Client: My target is a rhodanese-like domain-containing protein from Methanocella sp. CWC-04. The site spans helices, a short strand and loops, including the C-terminal stretch.

Target sequence: MYEQKLRSINTNQLRDRLNRKDKPHLLIDVREVEAFDKGHIPGAISLFDPEIMSLAKDMDKNMDIIVYATGTPTHTKMCDDAARRFMDMKFKNVWSFEEGLEGWINAGNRVDRSERRMT

Starting antibody Fv: VH: DVQLVESGGGLVQPGGSRKLSCAASGFLFKISDMHWVRQAPEKGLEWVAYIEYARNKKYYADTVKGRFTISRDNPKNTLFLQMTSLRSEDTAMYYCARFPDLEVGNIGSDAVWGAGTTVTVSS VL: DIQLTQSPASLAVSLGQRVTISCRASESLEFNDKIQLQWYQQKPGQPPKLLIYAASTLESGVPARFSGSGSGTDFSLNIHPVEEDDIAMYFCQQTADVKSTFGGGTKLEIK

The predicted pose of the binder on its target:
């Protein structure tokens, strides 16, 4: 049995991909939810642990899945491990954005926040 | 196929309690923020409560804070509203809803509303 | 809390005419560079139906005679030409605040 090769995507490819409205995709932030609230890539959803990631098992397997974390070497392994979990759930198109949120910001791209007015 | 079905309404006396349920199907409930909205007879829409999917943080309208509790059971795709200390002004049709999420990509962007369940608070 | 003020409260128009419904917010509805304002249609005995999101984006399956516009705190729903099926209540909604709110509603009738 051949090992399934993990695909990666760089910041420019990701930005172009997110501007494609004709392809279904799910951009997944695997950092802690508090970090997500303070800043995340526009359009991302927070799926921060394996149990919550498994909630995606009933999704359309043709969805493009793109996973990211902070972009540090330690978080790159966490990001790649999360991407492999989606591959194990039989998603056909899974990418790891290893440059992460730091790479996204360093390239001059916008972030969104979830922290709205709370009173 | 996309559906929200409320239940648990009915007649209740002032000061009483009721627990509403909302069964979800046909969409990604487990990764959706969910809301309760009510509408008194012949009146407008009033947002009641909201629960996040990611950390189950809960938010309430001032008119119900301290009396109502929103909760969810993700394995069962079910949303709840526990109501206590009910008053006549709580009489309404109660809807569970998913609002349009402008922050998420092409998944979970659609609005979903149930048909509602009526709570009548009367002596 | 963000207050939404709709006007008019009700109106009656002839078939084929143009209707404009106003929604004013007590503060800006912009969050993450998106306008957090929706328009809903509600017919008797039914839940609200989404027409417009992000102030001006038409929901899938909604006829092109509906349109939305506005920015900052002033928003409008336009219906042209008005058809019999458009007899309903119309509500604006903001989702810029955690505590979402709705406008008071506008009843549309046909003369």
């Amino acid at each position: 049995m051949y090992e399934q090769k993990l695909r990666s995507i760089n910041t420019n490819q990701l930005r172009d991909r997110l501007n494609r409205k004709d392809k279904p995709h799910l951009l997944i932030d695997v950092r802690e939810v508090e970090a997500f609230d303070k800043g995340h890539i526009p359009g991302a959803i927070s799926l921060f642990d394996p149990e919550i990631m498994s909630l995606a098992k009933d999704m359309d397997k043709n969805m493009d899945i793109i996973v990211y974390a902070t972009g540090t070497p330690t978080h790159t392994k966490m990001c790649d491990d999360a991407a492999r979990r989606f591959m194990d759930m039989k998603f056909k198109n899974v990418w790891s954005f290893e440059e992460g949120l730091e790479g996204w910001i360093n390239a001059g791209n916008r972030v969104d926040r979830s922290e709205r007015r709370m009173t | 196929d996309v559906q929200l079905v409320e239940s648990g309404g009915g007649l209740v006396q002032p000061g009483g309690s009721r627990k509403l349920s909302c069964a979800a199907s046909g969409f990604l409930f487990k990764i959706s923020d969910m809301h309760w909205v009510r509408q008194a007879p012949e009146k407008g829409l009033e947002w009641v409560a909201y629960i996040e999917y990611a950390r189950n943080k809960k938010y309430y309208a001032d008119t119900v804070k301290g009396r109502f509790t929103i909760s969810r059971d993700n394995p069962k795709n079910t949303l709840f509203l526990q109501m206590t200390s009910l008053r006549s002004e709580d009489t309404a049709m109660y809807y569970c809803a998913r609002f349009p999420d402008l922050e998420v990509g092409n998944i979970g962007s659609d609005a979903v509303w149930g048909a509602g369940t009526t709570v009548t608070v009367s002596s | 809390d963000i207050q939404l003020t709709q006007s008019p409260a009700s109106l009656a128009v002839s078939l084929g005419q143009r209707v404009t419904i106003s929604c004013r917010a007590s503060e800006s509805l912009e969050f993450n560079d998106k306008i957090q304002l929706q328009w809903y249609q509600q017919k008797p005995g039914q839940p609200p139906k989404l027409l417009i999101y992000a102030a001006s984006t038409l929901e899938s399956g909604v006829p092109a005679r509906f349109s939305g516009s506005g920015s900052g705190t002033d928003f409008s729903l336009n219906i042209h030409p008005v058809e019999e099926d458009d007899i309903a209540m119309y509500f604006c909604q903001q989702t810029a605040d955690v505590k979402s709110t709705f406008g008071g509603g506008t009843k549309l009738e046909i003369k």

Consultant: All structures and outcomes here are computed predictions, not measurements. Numbering is sequential along each chain, and each mutant is compared with the best design so far, the reference.

Client: What do heavy-chain A54F with light-chain F31V and K99H do?

Consultant: Light-chain F31 lies along target R113 through R116. Heavy-chain A54 only grazes target V33, S46 and F48, and light-chain K99 grazes target T119. This mutant ranks far worse, with no reliable pose. Losing the broad aromatic contact may matter, but the three effects cannot be separated.

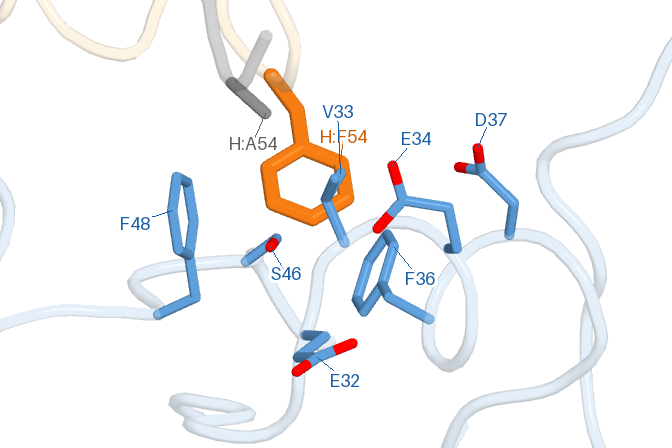
Heavy-chain A54F is overlaid on the reference pose, old side chain gray and new orange, with target residues including V33, S46 and F48 in blue. In every panel, a dashed line is a polar contact in that particular model; the description keeps to bonds found in a majority of the models.

Client: And light-chain F31Q, N32K and D97E?

Consultant: Beside that same phenylalanine, light-chain N32 rests against target D112 and hydrogen-bonds to the R113 backbone. Light-chain D97 skims target R116 and R117. The modelled interaction gets much weaker, and placement becomes uncertain, possibly because two neighboring contacts are disturbed at once.

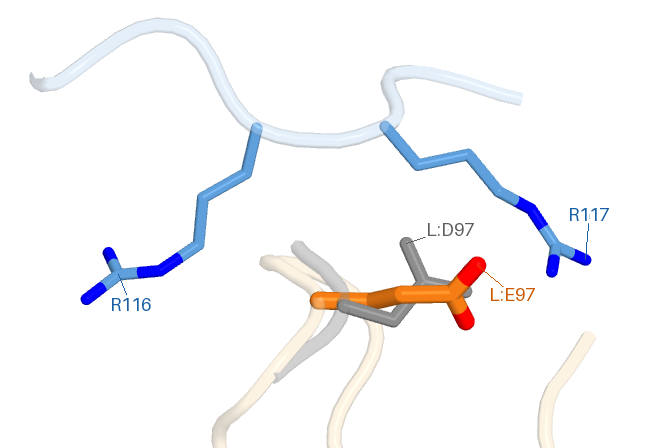
Light-chain D97E is overlaid on the reference pose beside target R116 and R117.

Client: What about heavy-chain I107L alone?

Consultant: The isoleucine contacts target M63. The mutation is predicted to be tolerated, ranking about the same, so the reference stays. Leucine meets target L26 instead, and a few polar contacts appear elsewhere. A similarly sized aliphatic side chain apparently serves equally well.

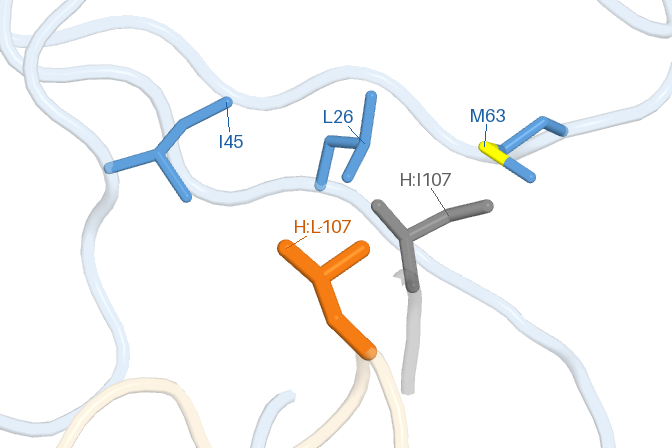
Heavy-chain I107L is shown with target L26, I45 and M63.

Client: How about heavy-chain K30R with light-chain Q36E and V98A?

Consultant: Heavy-chain K30 leans on target L55, and light-chain Q36 hardly reaches target R116. Light-chain V98 touches target R116 and M118 and shares a backbone hydrogen bond with R117. The mutant ranks better and becomes the reference. The arginine adds a salt bridge to target E51, the glutamate forms one with target R116, and the alanine keeps the backbone bond and M118 contact. The new charge pairs plausibly help, though none of the mutations is tested alone.

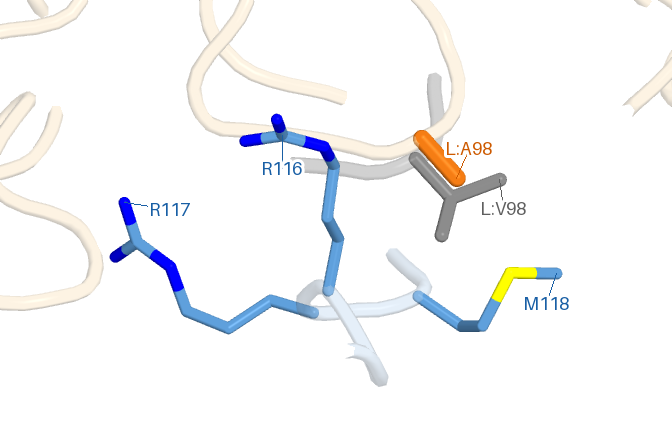
Light-chain V98A is shown with target R116, R117 and M118.

Client: What happens with heavy-chain I31Y plus light-chain N32E and A98D?

Consultant: Heavy-chain I31 sits against target I45 and L55, while light-chain N32 and A98 hold the target backbone at R113 and R117. The calculation strongly disfavors this set and gives no dependable pose. Tyrosine may crowd the hydrophobic patch, or glutamate may repel target D112.

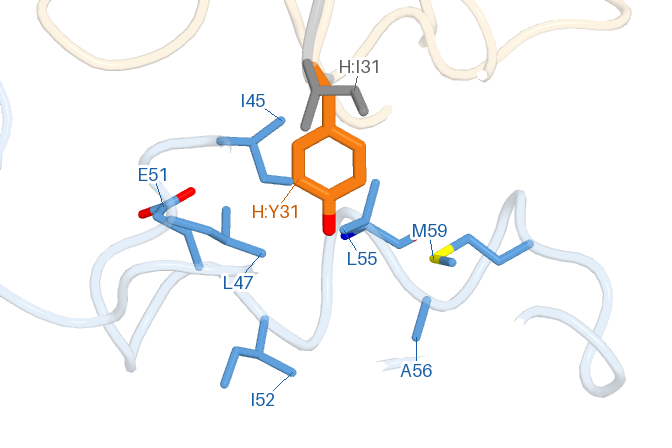
Heavy-chain I31Y is overlaid on the reference pose near target I45, L47 and L55.

Client: And heavy-chain R30E, I31V and I107Y?

Consultant: The arginine pairs with target E51, heavy-chain I31 touches target I45 and L55, and heavy-chain I107 now contacts target L26. The combination is predicted to be very damaging, leaving the new contacts uncertain. Charge reversal beside target E51 could contribute, as could reshaping two hydrophobic contacts.

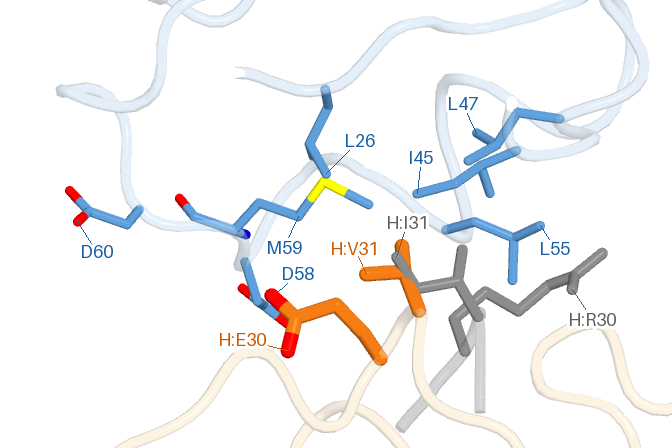
Heavy-chain R30E and I31V are shown with target residues including I45, L55 and D58.

Client: What of heavy-chain Y59M with light-chain N32E and A98Y?

Consultant: Heavy-chain Y59 and light-chain A98 both touch target M118, and light-chain N32 adjoins target D112. This mutant ranks far worse and has no trustworthy pose. Glutamate near target D112 is again a suspect, but so is altered packing around M118.

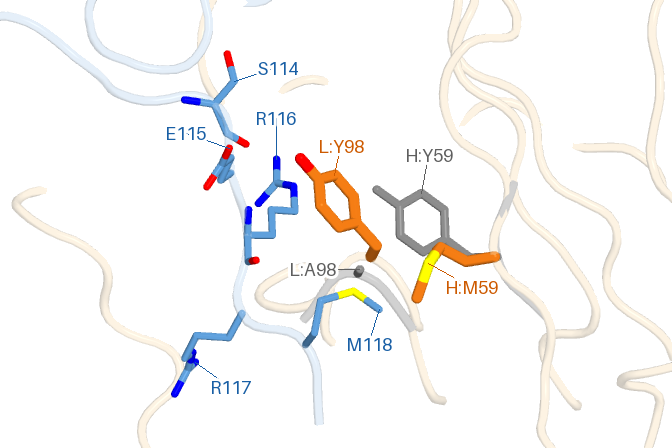
Light-chain A98Y and heavy-chain Y59M are overlaid on the reference pose beside target S114 through M118.

Client: What does heavy-chain Y53D do?

Consultant: This CDR-H2 tyrosine hydrogen-bonds to the backbone of target S46. Replacing it is predicted to be very harmful, and no clear pose emerges. Aspartate is probably too short to preserve the bond, and its charge may be costly to bury.

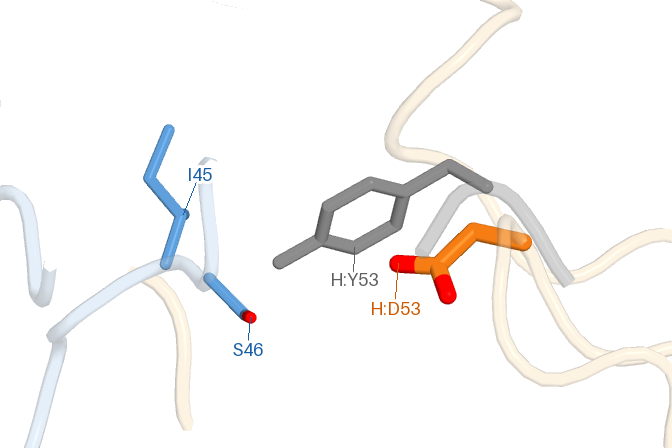
Heavy-chain Y53D is shown with target I45 and S46.

Client: And heavy-chain I107T?

Consultant: The isoleucine, in CDR-H3, rests on target L26. The modelled interaction gets far weaker, with no settled arrangement. Since leucine is tolerated, threonine is likely too small or too polar for this spot.

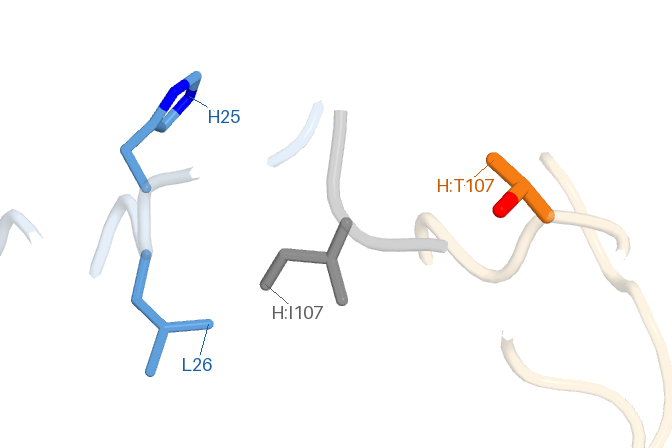
Heavy-chain I107T is overlaid on the reference pose near target H25 and L26.

Client: How does heavy-chain V104I fare?

Consultant: The valine touches target I45. The mutation is predicted to be harmless but no improvement, so it is not kept. Isoleucine preserves that contact, although heavy-chain N106 loses a hydrogen bond to target H25. There seems to be room for the extra carbon.

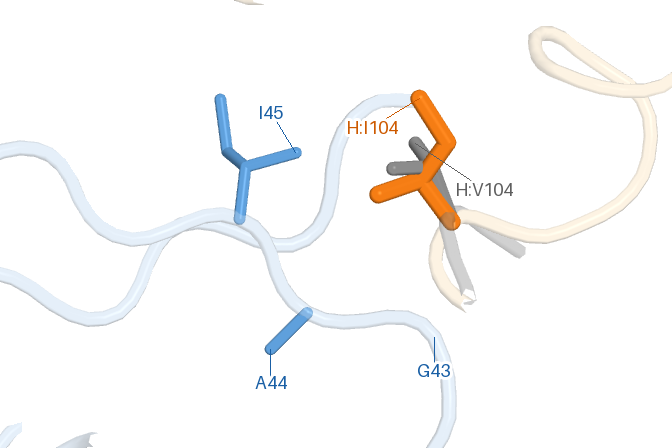
Heavy-chain V104I is shown with target G43, A44 and I45.

Client: What about heavy-chain Y59M and G105L with light-chain F31D?

Consultant: The tyrosine contacts target M118, the glycine bonds backbone to backbone with target G43, and the phenylalanine covers target S114 through R116. The mutant is heavily disfavored by the calculation and cannot be placed reliably. Removing two aromatic rings may cost packing, and leucine may distort the loop where glycine fits.

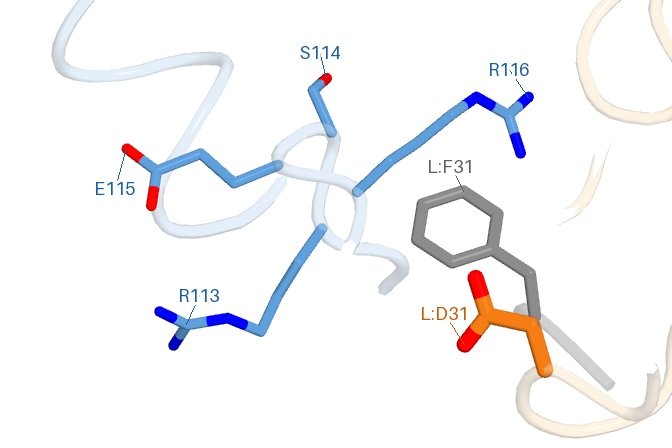
Light-chain F31D is overlaid on the reference pose along target R113 through R116.

Client: And heavy-chain N56G and E103Y with light-chain K34L?

Consultant: Heavy-chain N56 makes no consistent contact. Heavy-chain E103 lies near target D112, and light-chain K34 near target R110, both like-charge pairs. This mutant ranks better and is the new reference. The tyrosine lies against target P42 and G43 and hydrogen-bonds to D112, while the glycine and leucine have no lasting contacts. Nearby, heavy-chain V104 shifts from target I45 to K21. Relief of repulsion is a reasonable explanation, but the credit belongs to the set.

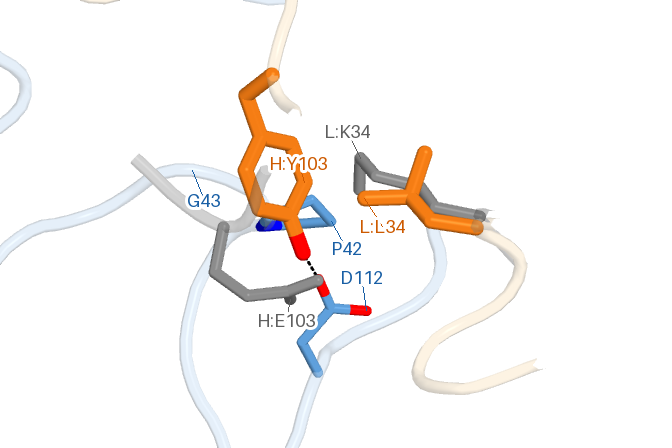
Heavy-chain E103Y and light-chain K34L are shown with target P42, G43 and D112, the earlier binder overlaid on the new pose.

Client: What does heavy-chain Y59N do?

Consultant: The tyrosine presses against target M118. The mutant ranks worse, so tyrosine stays. Asparagine only brushes the methionine, and heavy-chain I107 loses a contact with target P24. A broad ring probably suits methionine better than a short amide does.

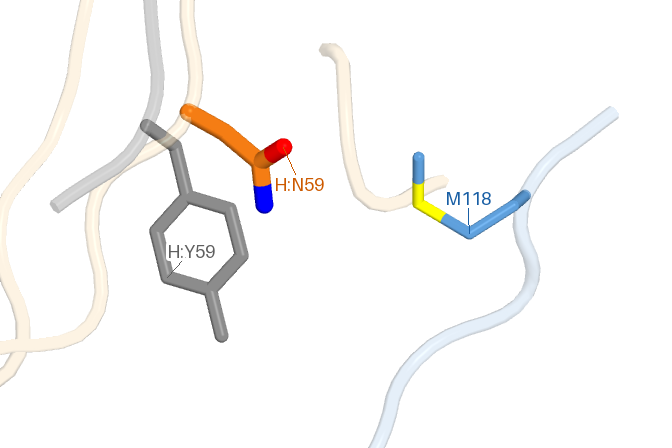
Heavy-chain Y59N is shown with target M118.

Client: And heavy-chain R30F?

Consultant: This CDR-H1 arginine forms a salt bridge with target E51. The mutation is predicted to be advantageous and is carried forward. Phenylalanine nestles among target L47, L55, A56 and M59, suggesting that covering this hydrophobic patch outweighs the charge pair. Elsewhere, heavy-chain V104 regains target I45, and heavy-chain Y103 trades its earlier contacts for a backbone hydrogen bond with target G43.

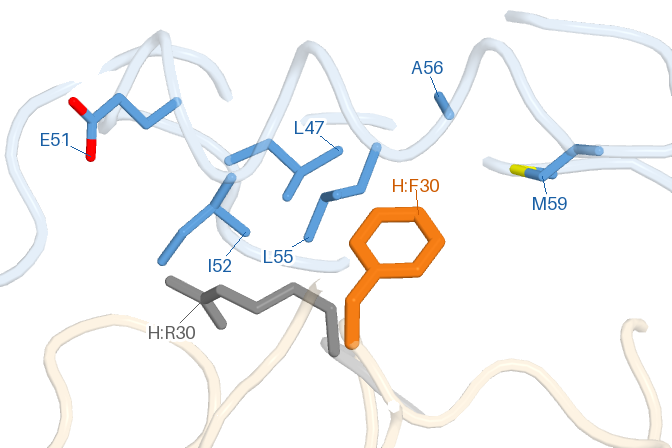
Heavy-chain R30F is shown with target residues including L47, E51, L55 and M59.

Client: Which design is best overall?

Consultant: That last mutant, which ranks far better than the start and has a confidently predicted interface. It carries heavy-chain K30F, N56G and E103Y, and light-chain K34L, Q36E and V98A.

Its sequence: VH: DVQLVESGGGLVQPGGSRKLSCAASGFLFFISDMHWVRQAPEKGLEWVAYIEYARGKKYYADTVKGRFTISRDNPKNTLFLQMTSLRSEDTAMYYCARFPDLYVGNIGSDAVWGAGTTVTVSS VL: DIQLTQSPASLAVSLGQRVTISCRASESLEFNDLIELQWYQQKPGQPPKLLIYAASTLESGVPARFSGSGSGTDFSLNIHPVEEDDIAMYFCQQTADAKSTFGGGTKLEIK

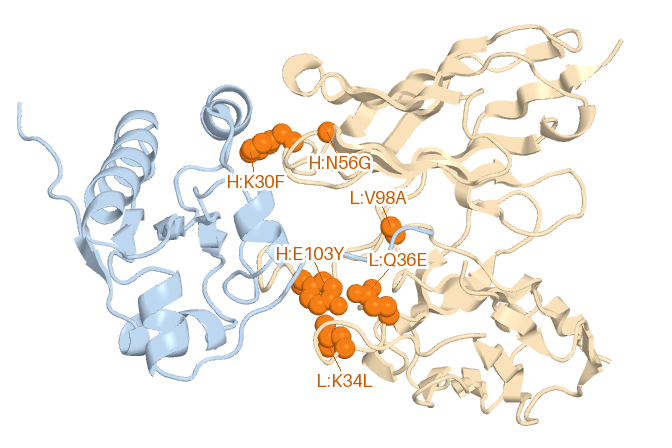
The whole final complex shows the target in pale blue and the binder in pale orange, with side chains that differ from the start as orange spheres.

Client: So what does this target want from a binder?

Consultant: The predictions favor hydrophobic contacts from the heavy chain: phenylalanine at 30 on the target L55 patch, valine or isoleucine at 104 against target I45, isoleucine or leucine at 107 against target L26, and tyrosine at 59 against target M118. Heavy-chain Y53 and N106 hydrogen-bond to the target backbone, and the unvaried heavy-chain R55 pairs with target E34 and D37.

Along the target's C-terminal stretch, they favor light-chain F31 for packing, N32 and A98 for backbone bonds, and E27 and E36 opposite target R117 and R116. That advice is less certain, since light-chain mutations come only in groups and E27 never changes.

They argue against short polar replacements at heavy-chain 53, 59 and 107 and, more tentatively, against like charges beside target E51, R110 and D112.